User: Here is an antibody Fv designed against a VapC family toxin from a type II toxin-antitoxin system of Nostocales.

Starting design: VH: EVTLKESGPALVKPTQTLTLTCTFSGFLSRFNKIEIGWIRQPPGKALEWLANIRWSGDKFYNPSLKNRLTISKDTSKNQVVLTMTNMDPVDTATYYCARVYFGIIKVWGQGTMVTVSS VL: DIQMTQSPSSLSASVGDRVTITCLASEDIFGELAWYQQKPGKAPKLLIYAADGLLSGVPSRFSGSGSGTDYTLTISSLQPEDFATYYCQQHLATPLTFGGGTKVEIK

Target: MSIYILDTNIVTLLQHEDNQIIQRIRVVDSSNIFVTTITLEEQLKGRLAIINKCNSNQNLQGLASAHRNLKLTQNFFCSLNLLEFNEAACECYKKLRQQKINRGSQDLRIAAIALVNRAIVVTQNRQDFKKVPDLSIEDWTR

How does the design sit on the toxin?

Advisor: It has no reliably predicted position, so its contacts cannot be assigned. All structures and outcomes here come from computation, not from laboratory measurement. H: and L: mark the antibody's heavy and light chains, each numbered sequentially, and unprefixed residues belong to the target. Each mutant is built on and compared with the template, the best design so far.

User: What does L:S56->H do?

Advisor: L:S56, in CDR-L2, has no assignable partner. Predicted affinity is about the same, and the template stays. The larger histidine leaves the pose unresolved.

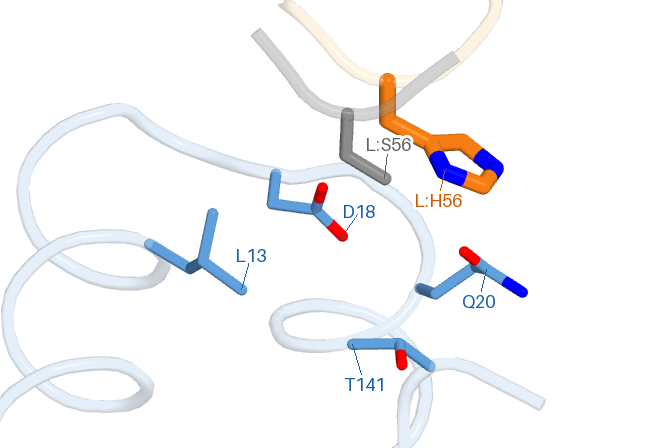
L:S56->H is shown with L13, D18, Q20 and T141, with the old side chain gray, the new one orange and target residues blue. These views use one predicted model apiece and draw its polar contacts as dashes; the text counts only contacts that most of the models share.

User: And L:Y49->K?

Advisor: This swaps a framework aromatic, whose contacts are unknown, for a flexible positive side chain. The mutant is inferior by the score. It has no dependable pose to explain why.

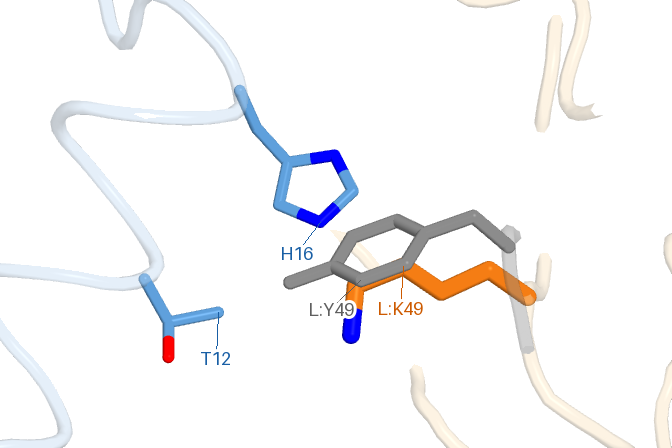
L:Y49->K is shown with target T12 and H16.

User: What about H:N32->D + L:L55->I?

Advisor: These add a negative charge in CDR-H1 and shift a side-chain branch in CDR-L2, at positions without established partners. Predicted affinity decreases. Placement remains uncertain, and neither replacement can be blamed alone.

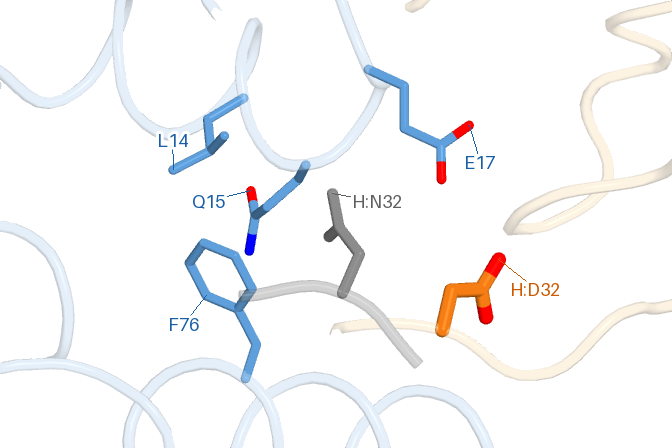
H:N32->D is shown with target L14, Q15, E17 and F76.

User: How does L:E32->Y + L:S56->K fare?

Advisor: CDR-L1 loses an acid and CDR-L2 gains a base, again with the original contacts unknown. This mutant is inferior to the template by the score. No trustworthy interface emerges to suggest a cause.

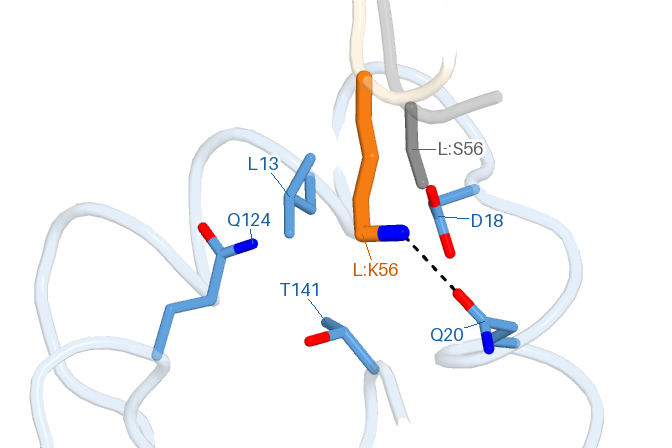
L:S56->K is shown with target L13, D18, Q20, Q124 and T141.

User: What happens with L:P95->K?

Advisor: L:P95 lies in CDR-L3, with no defined target contact. Predicted affinity decreases, and the pose stays unsettled. Proline restricts the backbone, so losing it may loosen the loop.

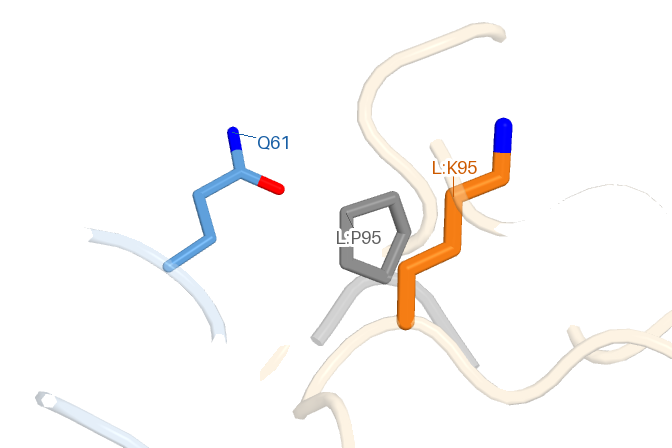
L:P95->K is shown with target Q61.

User: And H:Y101->D?

Advisor: A CDR-H3 aromatic with undetermined partners becomes a small acid. By the score, the result is inferior, so the starting design remains the template. There are no reliable contacts to interpret.

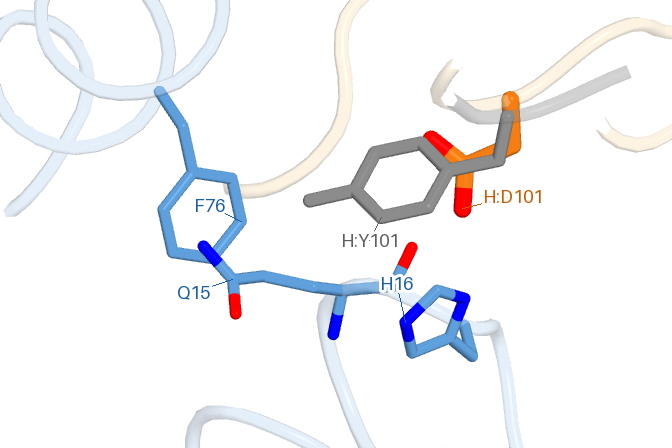
H:Y101->D is shown with target Q15, H16 and F76.

User: What does H:F102->A + L:T94->L do?

Advisor: It removes a ring from CDR-H3 and puts a larger hydrophobic group in CDR-L3, where neither old residue has assignable contacts. Predicted affinity increases greatly, and this mutant becomes the template. The antibody now has a well-defined pose, with H:A102 grazing R47, N69 and L72, and L:L94 brushing Q61, S65 and R68. Such light contacts suggest relief of crowding or better loop shape, though the two replacements cannot be separated.

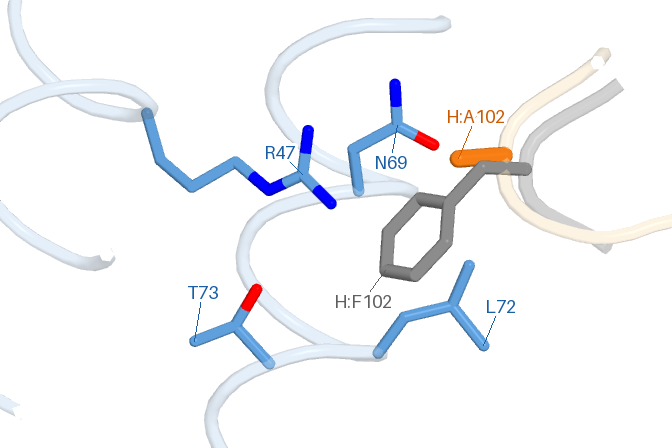
H:F102->A is shown with target R47, N69, L72 and T73.

User: What about L:L92->T?

Advisor: In CDR-L3, L:L92 lightly contacts I50, C54, N59, G62 and S65. The mutant is far inferior by the score. Threonine keeps no consistent contact. Elsewhere, hydrogen bonds from H:R30 to S79 and H:N32 to L14 disappear, while gains include a salt bridge between L:E32 and R47. Leucine's nonpolar reach may help seat the whole antibody.

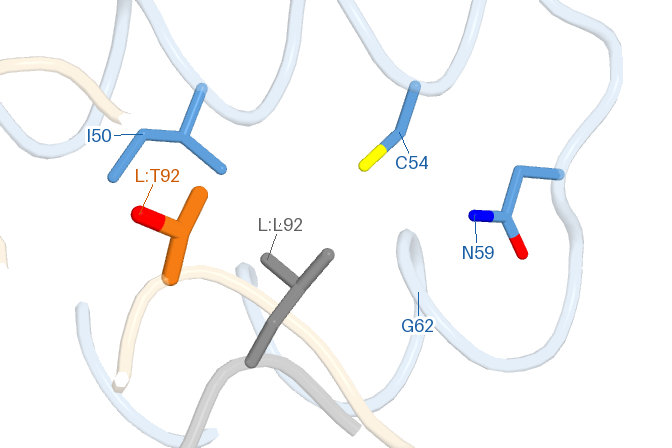
L:L92->T is shown with target I50, C54, N59 and G62.

User: And H:R99->Y + H:Y101->V?

Advisor: In CDR-H3, H:R99 forms a salt bridge with E17, and H:Y101 rests against Q15. Predicted affinity decreases sharply, and the antibody can no longer be placed reliably. Losing the charge pair and the ring's packing together probably removes an anchor, but each one's share is unknown.

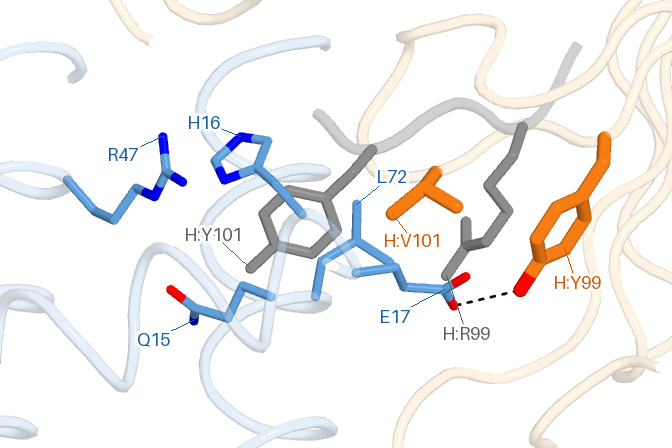
H:R99->Y + H:Y101->V is shown with target Q15, H16, E17, R47 and L72.

User: How does L:E32->D fare?

Advisor: L:E32, in CDR-L1, only just reaches I50. Predicted affinity decreases greatly, and the pose becomes uncertain. Aspartate keeps the charge but is one carbon shorter, so reach may matter, although that faint contact hardly explains so large an effect.

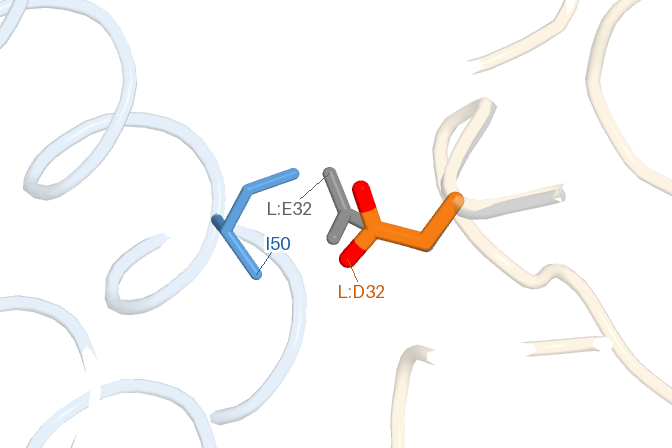
L:E32->D is laid onto the template's pose, with target I50.

User: What happens with H:K33->E?

Advisor: This reverses the charge of a CDR-H1 residue that skims N75. The mutant is superior by the score and becomes the template. Glutamate merely brushes L72, but H:F27 gains packing against I22 and R26, and H:N32 shifts its hydrogen bond from the backbone of L14 to that of Q15. H:R30 loses its bond to S79, and H:F31 leaves I25. The benefit plausibly comes from the loop resettling.

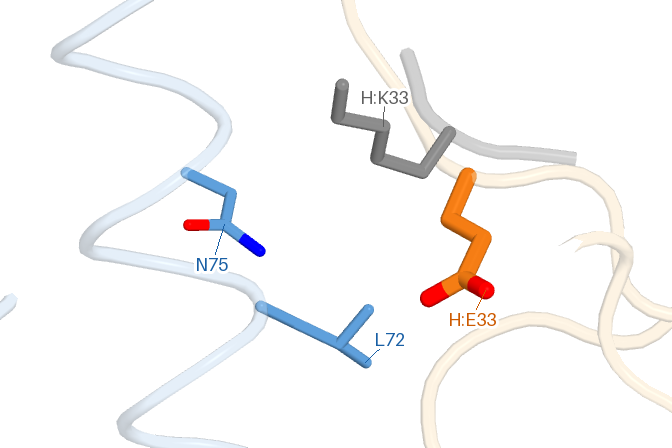
H:K33->E is shown with target L72 and N75.

User: And L:Y49->M?

Advisor: This framework tyrosine lies against T12 and H16. Predicted affinity is essentially unchanged, so the template keeps tyrosine. Methionine retains only H16. Heavy-chain gains at E17, N19 and R26 may offset packing lost by H:F27 and H:F31.

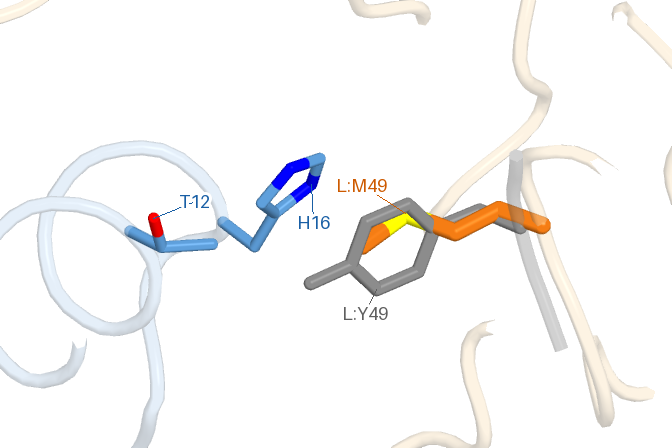
L:Y49->M is shown with target T12 and H16.

User: What does H:K106->S do?

Advisor: H:K106, in CDR-H3, hydrogen-bonds to the Q15 backbone, packs against H16 and forms a salt bridge with E17. Predicted affinity increases, and the replacement joins the template. Serine keeps only the H16 contact. Meanwhile, the H:G26 backbone bonds to R26 and H:L28 settles against I22 and I25, as H:F27 and H:F31 give up some packing. A smaller side chain may let CDR-H1 fit better, while H:R99 can still pair with E17.

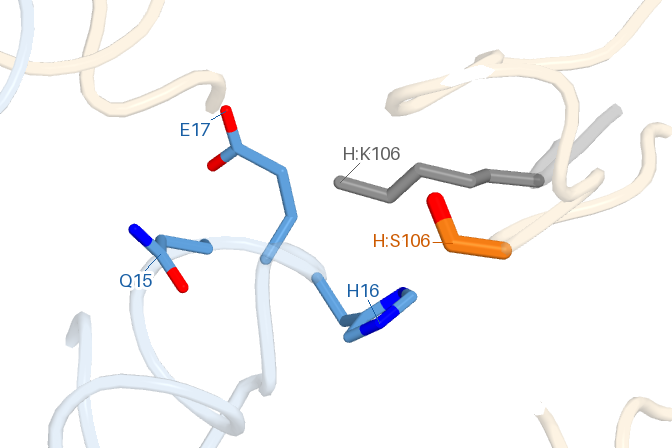
H:K106->S is shown with target Q15, H16 and E17.

User: What about H:N32->H + L:F30->Y?

Advisor: H:N32 hydrogen-bonds to E17 and the L14 backbone, while L:F30, in CDR-L1, covers K53, C54 and N57. The mutant is about level by the score, and the template stays. Histidine trades those bonds for packing against E17 and F76. Tyrosine contacts I50, K53 and C54 and hydrogen-bonds to N57, but L:E27 loses its bond to N59. The gains and losses may cancel.

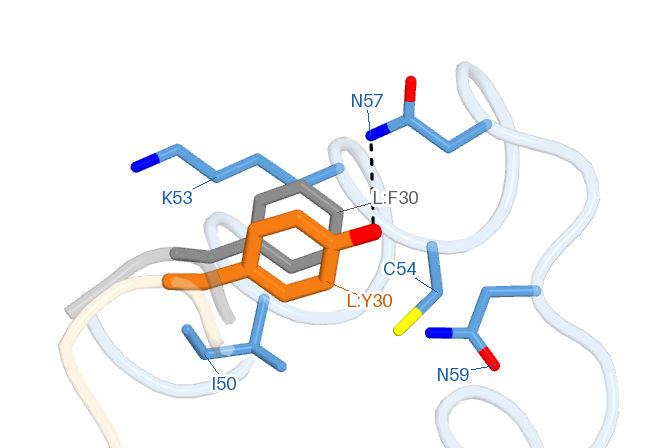
L:F30->Y is shown with target I50, K53, C54, N57 and N59.

User: Which design ranks highest overall?

Advisor: The one carrying H:K33->E + H:F102->A + H:K106->S + L:T94->L, which is far superior to the start by the score and has a confidently modelled interface.

Its sequence: VH: EVTLKESGPALVKPTQTLTLTCTFSGFLSRFNEIEIGWIRQPPGKALEWLANIRWSGDKFYNPSLKNRLTISKDTSKNQVVLTMTNMDPVDTATYYCARVYAGIISVWGQGTMVTVSS VL: DIQMTQSPSSLSASVGDRVTITCLASEDIFGELAWYQQKPGKAPKLLIYAADGLLSGVPSRFSGSGSGTDYTLTISSLQPEDFATYYCQQHLALPLTFGGGTKVEIK

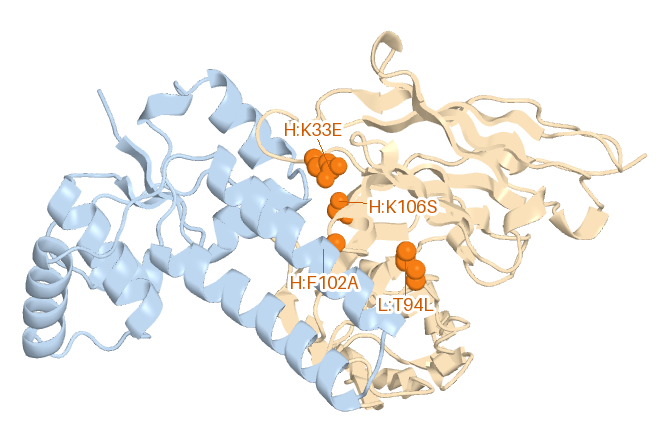
The whole final complex is shown with the target pale blue, the binder pale orange and side chains that differ from the start as orange spheres.

User: What does this target want from a binder?

Advisor: The predictions favor a grip on the stretch from L14 to E17. It uses a positive H:R99 to pair with E17, an aromatic H:Y101 against Q15, H16 and L72, and a neutral polar residue at H:32. Hydrophobic side chains flank it, with H:L28 on I22 and I25, and H:F31 on F76 and L80.

On the light chain, they favor an aromatic at L:30 over K53 and C54, glutamate at L:32 beside I50, and leucine at L:92 against G62. Tyrosine and methionine both serve at L:49. They also favor an acid at H:33, a small residue at H:106, and alanine at H:102 together with leucine at L:94.

They argue against shortening L:E32 or L:L92, replacing H:R99 and H:Y101 together, and, judging from the starting design, aspartate at H:101 or lysine at L:49 or L:95. Contacts alone are a poor guide here: predicted affinity depends heavily on the lightly touching L:E32, yet increases when the well-connected H:K106 becomes serine.